Side-chain swaps in a minibinder against clostridial HPr

The starting design was a helical minibinder of 75 residues, modelled against the phosphocarrier protein HPr from Clostridia.

Target sequence: MREYLYELNDPMGLHARPASLIFMEARKYCCSIEAHWESDKADCKSLLSLMGLGVTGGSVIRFKFDGEDEDAAITGIRAVLEKI

Starting binder sequence: SRLEEKLERIRRIAARHGYNSERVVGYVRQFAADVNKEGDEEVRRREAKTFVAGLMEDFSPEDAEELVELIVNLQ

Modelled complex:
Amino acid sequence: MREYLYELNDPMGLHARPASLIFMEARKYCCSIEAHWESDKADCKSLLSLMGLGVTGGSVIRFKFDGEDEDAAITGIRAVLEKI
Amino acid sequence: SRLEEKLERIRRIAARHGYNSERVVGYVRQFAADVNKEGDEEVRRREAKTFVAGLMEDFSPEDAEELVELIVNLQ
Repeated sequence: MREYLYELNDPMGLHARPASLIFMEARKYCCSIEAHWESDKADCKSLLSLMGLGVTGGSVIRFKFDGEDEDAAITGIRAVLEKI
Repeated sequence: SRLEEKLERIRRIAARHGYNSERVVGYVRQFAADVNKEGDEEVRRREAKTFVAGLMEDFSPEDAEELVELIVNLQ
């Protein structure tokens, strides 16, 4: 299992477009990819779950990767997150 | 209005596939407002296709394509 902490600076939070970009990247991988914020979590392969997480701007999201291709997945997701 | 006609078509597509029409319209409007700031039409269309795929995995190809067109032309 791998984890990555990301500070979301977009004042609108994890809204539809950034969520869509994370979703697009996450679906390339076989491992589980979860976004954790406070006591909630969302499957990054579910766009509706990501948008429903309700992350506000300035929040830290913990991404968890667990599976055979987790190393490739964390690399790909980090690249997407740097562009958001 | 032309906007209302587009929103009604989005509602019908969502309802046809068993989704909550008002929730889908809300997400579509939020996405369209952001993505349509992109000047490159190919980028807007590519991102809209991904968004539509994430909203409803069981869309017919025809409904998915119509929804993409509605998004990129939403005022």

Every structure here was computed, and every verdict on binding is a prediction drawn from a modelled interface, with nothing measured.

The binder met HPr with its second and third helices. From helix 2, Y27 lay against target L48 and M51, Q30 against target H15 and A16, and F31 against target A16 and R17, while D34 formed a salt bridge with that arginine. From helix 3, E47 also paired with target R17 and touched target L21, T50 rested on target F23 and M24, and F51 met target L47. All swaps were in the binder, and HPr residues are marked as such throughout. Each mutant was made from and compared with the baseline, meaning the best design up to that point.

Mutant 1 was V35E+F51T. V35, on helix 2, had grazed target R17, and F51 had leaned on target L47. The mutant scored far below the starting design and could not be placed reliably on HPr. Trading a phenyl ring for a small polar side chain may have uncovered a hydrophobic patch, although the new charge at 35 could also have contributed.

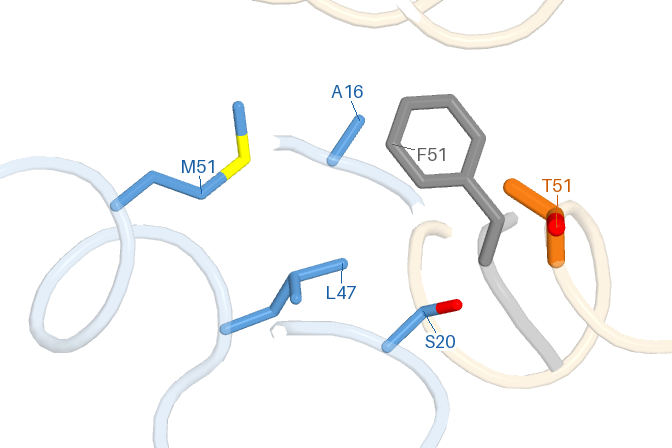
The F51T swap beside target A16, S20, L47 and M51, with the old side chain in gray, the new one in orange and target residues in blue. Throughout, dashed lines are the polar contacts of just the one model drawn; the description keeps to bonds found in a majority of the models.

Mutant 2, D34E+T50L, changed the aspartate paired with target R17 and the threonine lying on target F23 and M24. Predicted binding was greatly reduced, and the model gave no dependable arrangement of the two proteins. Both swaps added bulk, so the longer acid may have fitted poorly beside the arginine, or leucine may have crowded the target helix.

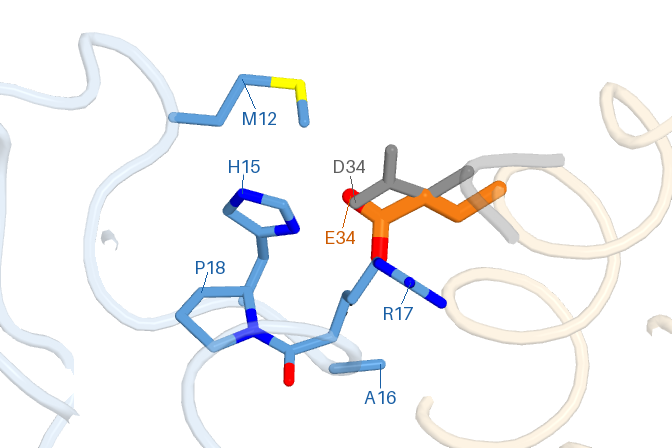
D34E shown with target M12, H15, A16, R17 and P18.

Mutant 3 carried Q30L+F51Y. Q30 had hydrogen-bonded to the backbone of target A16, and F51 had contacted target L47. This pair underperformed badly in silico, leaving no trustworthy contacts to read. Leucine cannot make that side-chain hydrogen bond, and tyrosine brings a hydroxyl to a largely nonpolar contact, but neither effect was tested alone.

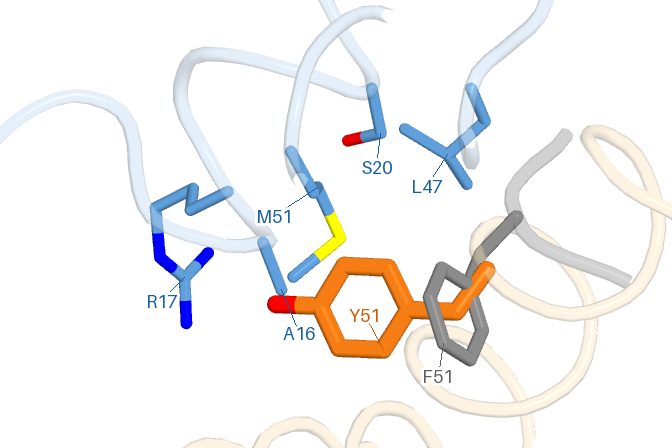
F51Y among target A16, R17, S20, L47 and M51.

In mutant 4, F31N+V35N, asparagines replaced the ring that lay on target A16 and R17 and the valine at the edge of that arginine. The modelled interface deteriorated sharply, and the binder's position became uncertain. The stem of an arginine is nonpolar, and two small amides would probably cover it and the neighbouring alanine poorly.

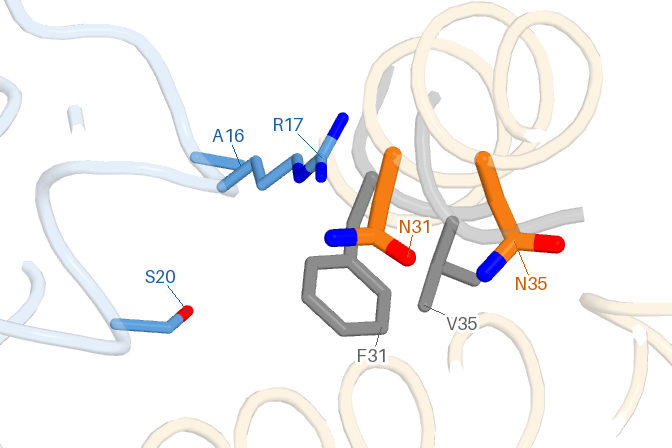
F31N and V35N next to target A16, R17 and S20.

Mutant 5 combined Q30V+E38W+A53V. Q30 had sat against target H15 and A16, the loop residue E38 had brushed target R17, and A53 on helix 3 had just reached target R27. It scored far below the baseline, with no credible docking. Valine is a weaker helix former than either residue it replaced, and tryptophan removed an acid near an arginine, so there were several possible causes.

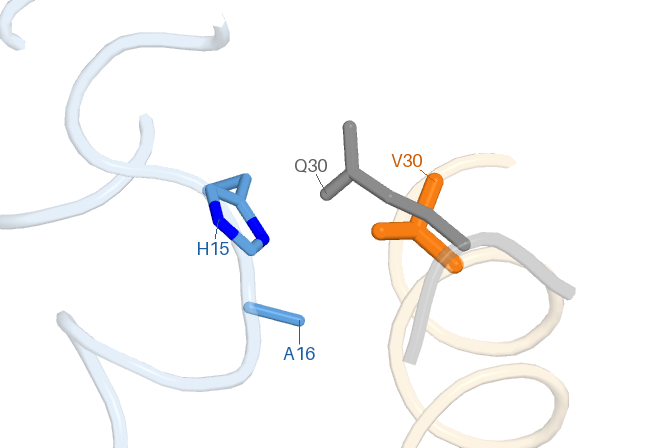
Q30V with target H15 and A16.

Mutant 6 was R46E+T50G, both on helix 3. R46 had made no lasting contact with HPr, whereas T50 had pressed on target F23 and M24. Predicted binding was greatly improved, and this became the baseline. E46 lightly touched target M24, and G50 skimmed target S20, F23 and M24. In this model F31 and F51 also reached target S20, E47 reached target M24, and V35 sat more firmly on target R17. Removing the side chain at 50 may have let the helices settle closer, though the charge reversal at 46 could share the credit.

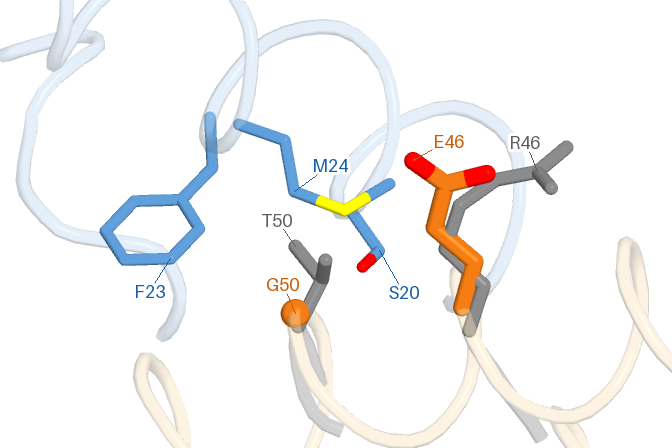
T50G and R46E facing target S20, F23 and M24.

Mutant 7, E46I+E47R, replaced two adjacent acids. E46 had only grazed target M24, but E47 had bridged to target R17 while lying along target L21 and M24. The mutant fell far below the new baseline and had no reliable bound position. An arginine at 47 would face another positive charge, which made repulsion from target R17 a likely cause.

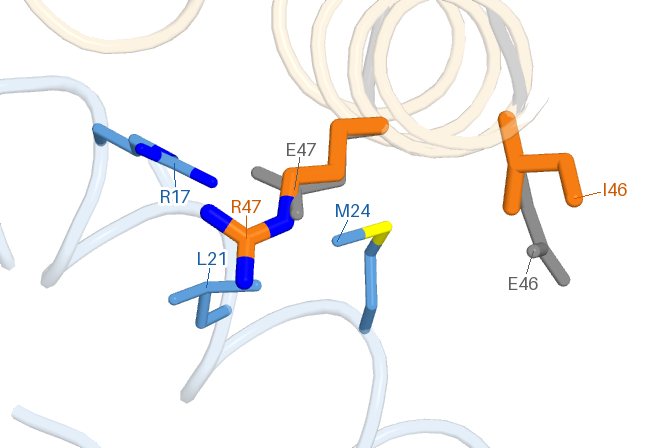
E47R and E46I laid onto the earlier design's pose, with target R17, L21 and M24.

Mutant 8 was F31L+E47P. F31 had covered target A16, R17 and S20, and E47 had supplied the salt bridge from helix 3 to target R17. The modelled interface deteriorated severely, to the point that its contacts could not be trusted. Proline removes the charge and tends to disrupt a helix, which could explain the loss without any contribution from the smaller side chain at 31.

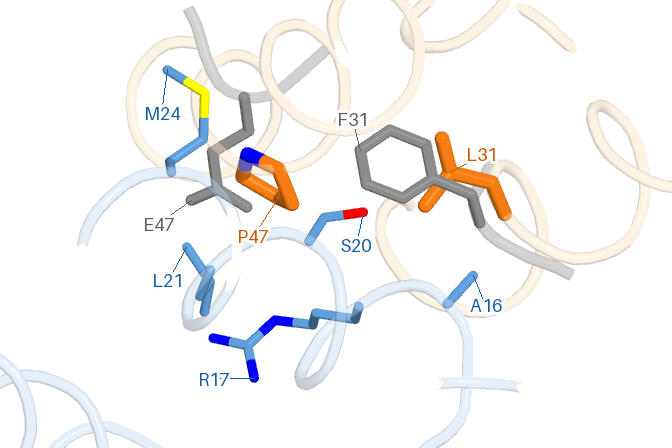
E47P and F31L with target A16, R17, S20, L21 and M24.

Mutant 9 carried N36R+L55F. N36 on helix 2 had no steady partner on HPr, and L55 on helix 3 had lightly touched target L47, L48 and M51. Predicted binding was much reduced. R36 still found no partner, while F55 settled against target L48. Elsewhere, D34 exchanged its salt bridge with target R17 for a hydrogen bond to target H15, and V35 lost its packing against the arginine. The larger ring may have nudged the binder out of place, but the contacts did not clearly account for so large a drop.

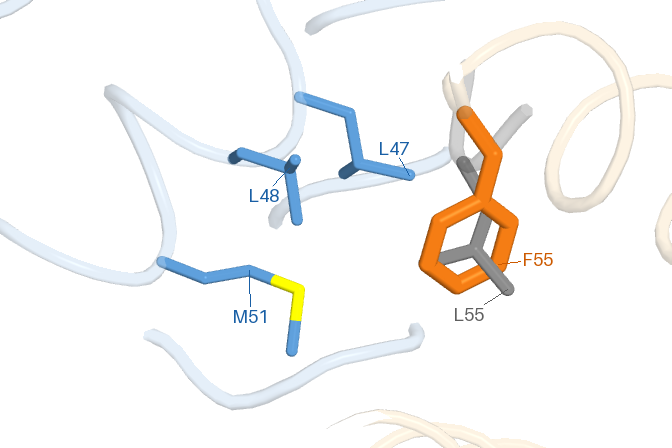
L55F beside target L47, L48 and M51.

Mutant 10, Y27W+E47M, altered the tyrosine on target L48 and M51 and the glutamate paired with target R17. It underperformed the baseline by a wide margin in silico, and no well-defined complex emerged. Methionine could plausibly keep the nonpolar contacts of E47 but could not form its salt bridge. The effect of the tryptophan could not be separated from that loss.

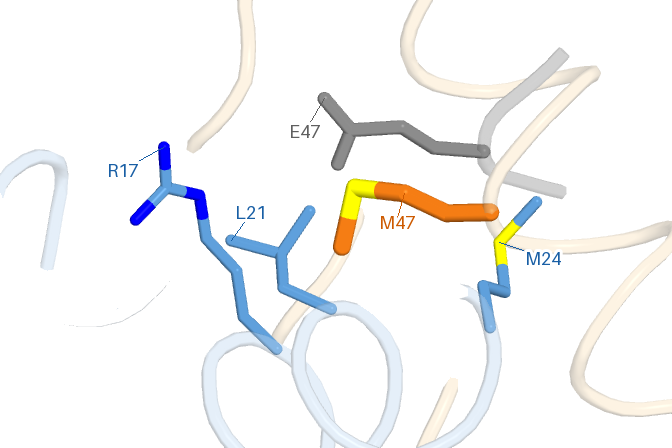
E47M near target R17, L21 and M24.

Mutant 11 was Q30L+D34Y. The old residues had anchored helix 2 through a hydrogen bond to the backbone of target A16 and a salt bridge to target R17. The result scored far below the baseline, with the binder's placement unresolved. Leucine and a bulky aromatic ring probably suited the partly polar surface around target H15 and R17 poorly.

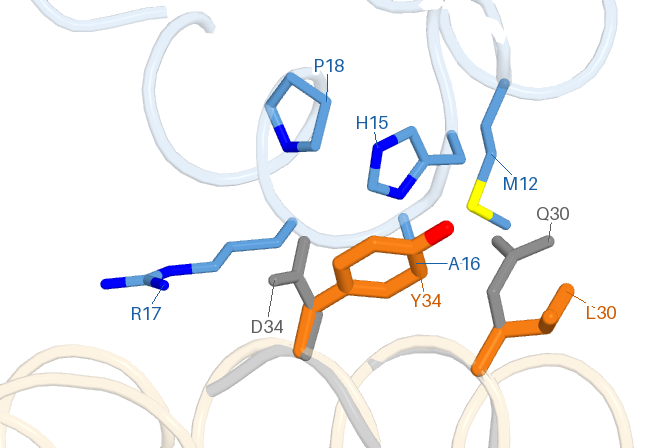
D34Y and Q30L laid onto the earlier design's pose, with target M12, H15, A16, R17 and P18.

Mutant 12 combined Q30R+F51L. Q30 had lain against target H15 and A16, and F51 against target S20 and L47. Predicted binding dropped steeply, and the model offered no convincing complex. Arginine would bring length and positive charge into the vicinity of target R17, while leucine might underfill the space left by the ring.

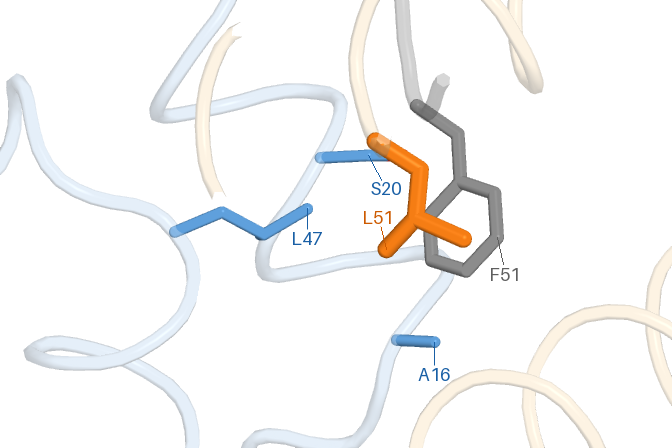
F51L with target A16, S20 and L47.

Mutant 13 was Y19M+A53E+E65R. Neither Y19, in a loop, nor E65, on helix 4, had been in steady contact with HPr, and A53 had only brushed target F23 and R27. The mutant outperformed the baseline in silico, and all three swaps were carried forward. E53 formed a salt bridge with target R27, while M19 and R65 stayed out of the interface. The new charge pair was the most plausible source of the gain, although it was never tested alone.

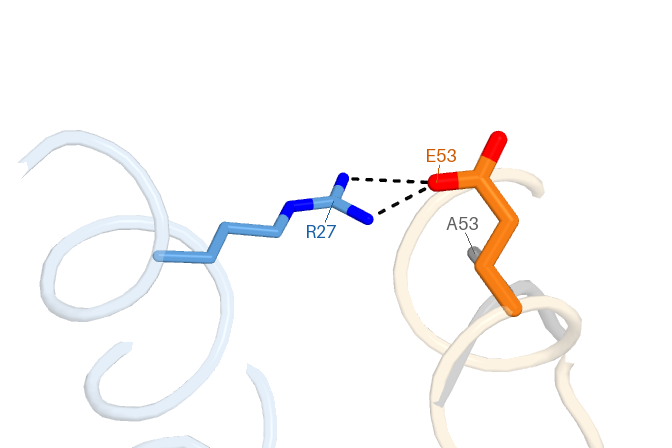
A53E and target R27.

Mutant 14, Y27V+V35Q, changed the ring lying on target L48 and M51 and the valine lying on target R17. The modelled interface deteriorated greatly, leaving no dependable view of the new contacts. Valine at 27 was probably too short to span the hydrophobic patch, and glutamine at 35 may have been a poorer partner for the arginine's stem.

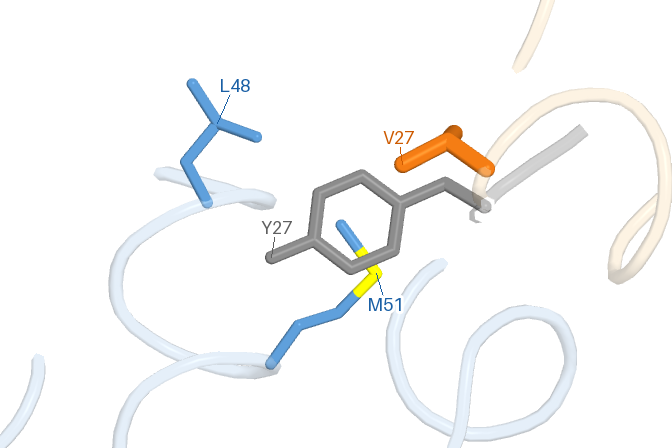
Y27V laid onto the earlier design's pose, with target L48 and M51.

Mutant 15 carried Q30G+E46V. Q30 had touched target H15 and hydrogen-bonded to target A16, and E46 had grazed target M24. Predicted binding was essentially unchanged, so the baseline was kept. G30 made only faint contact with target A16, and V46 touched target M24 as lightly as the glutamate had. Unless the two swaps offset each other, neither the hydrogen bond from 30 nor the negative charge at 46 was essential.

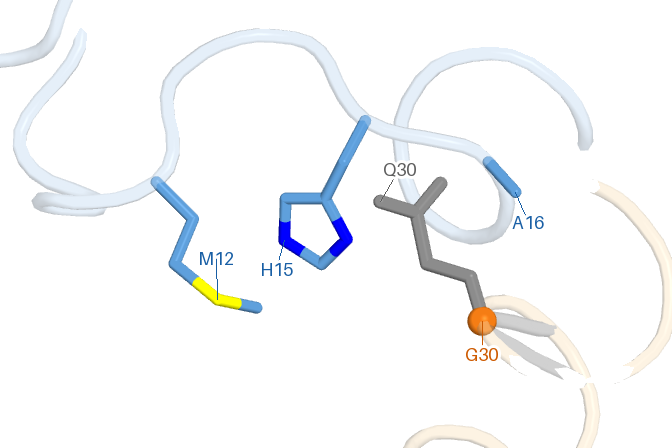
Q30G beside target M12, H15 and A16.

Mutant 16 was Y27W+Q30S. Y27 had rested on target L48 and M51, and Q30 on target H15 and A16. Predicted binding was improved, and both swaps were kept. W27 lay on the same two target residues, while S30 lightly touched target M12, H15 and A16. D34 gave up its salt bridge with target R17 and hydrogen-bonded to target H15. The same exchange had occurred in mutant 9, so it did not decide the outcome by itself. The broader ring may have covered the hydrophobic patch better, with serine leaving it room to settle. Tryptophan's presence here also suggested E47M as the likelier problem in mutant 10, though the backgrounds differed.

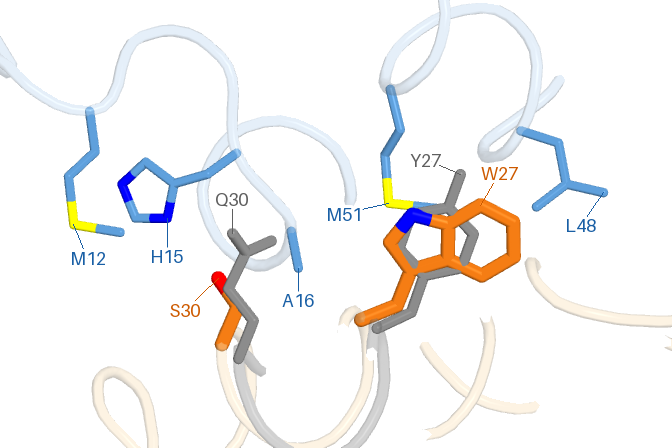
Y27W and Q30S with target M12, H15, A16, L48 and M51.

Mutant 16 was the best design overall. It carried Y19M+Y27W+Q30S+R46E+T50G+A53E+E65R, scored far above the starting design, and had a confidently predicted interface.

Final binder sequence: SRLEEKLERIRRIAARHGMNSERVVGWVRSFAADVNKEGDEEVRREEAKGFVEGLMEDFSPEDARELVELIVNLQ

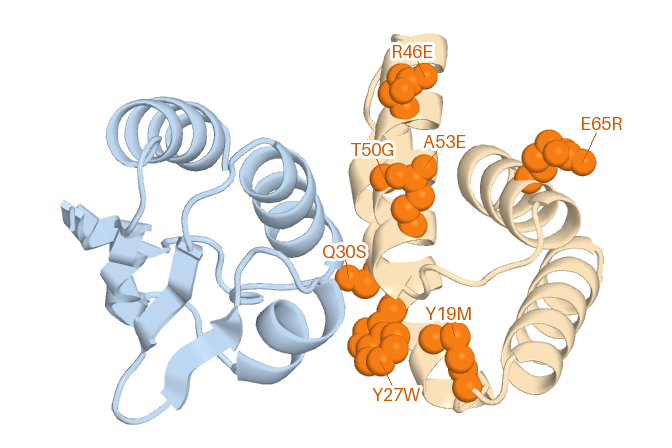
The whole final complex, with the target in pale blue, the binder in pale orange and the side chains that differ from the start as orange spheres.

Taken together, the predictions favored a binder that surrounded target R17 with acids and nonpolar side chains. In the final model, E38 and E47 formed salt bridges with it, F31 and V35 lay against it, and D34 touched it while hydrogen-bonding to target H15. A further acid at 53 paired with target R27. On the hydrophobic side, the predictions favored a large aromatic at 27 over target L48 and M51, and phenylalanine at 51 against target S20 and L47. Small side chains suited two close approaches, with glycine at 50 opposite target F23 and M24, and serine at 30 beside target H15 and A16.

The predictions disfavored mutants that lost the acid at 47, replaced either phenylalanine at 31 or 51, shrank 27 or made 35 polar. The same held for those that enlarged 34, 50 or 55, or put leucine, valine or arginine at 30. Because every mutant carried more than one swap, each of these preferences was inferred from combinations.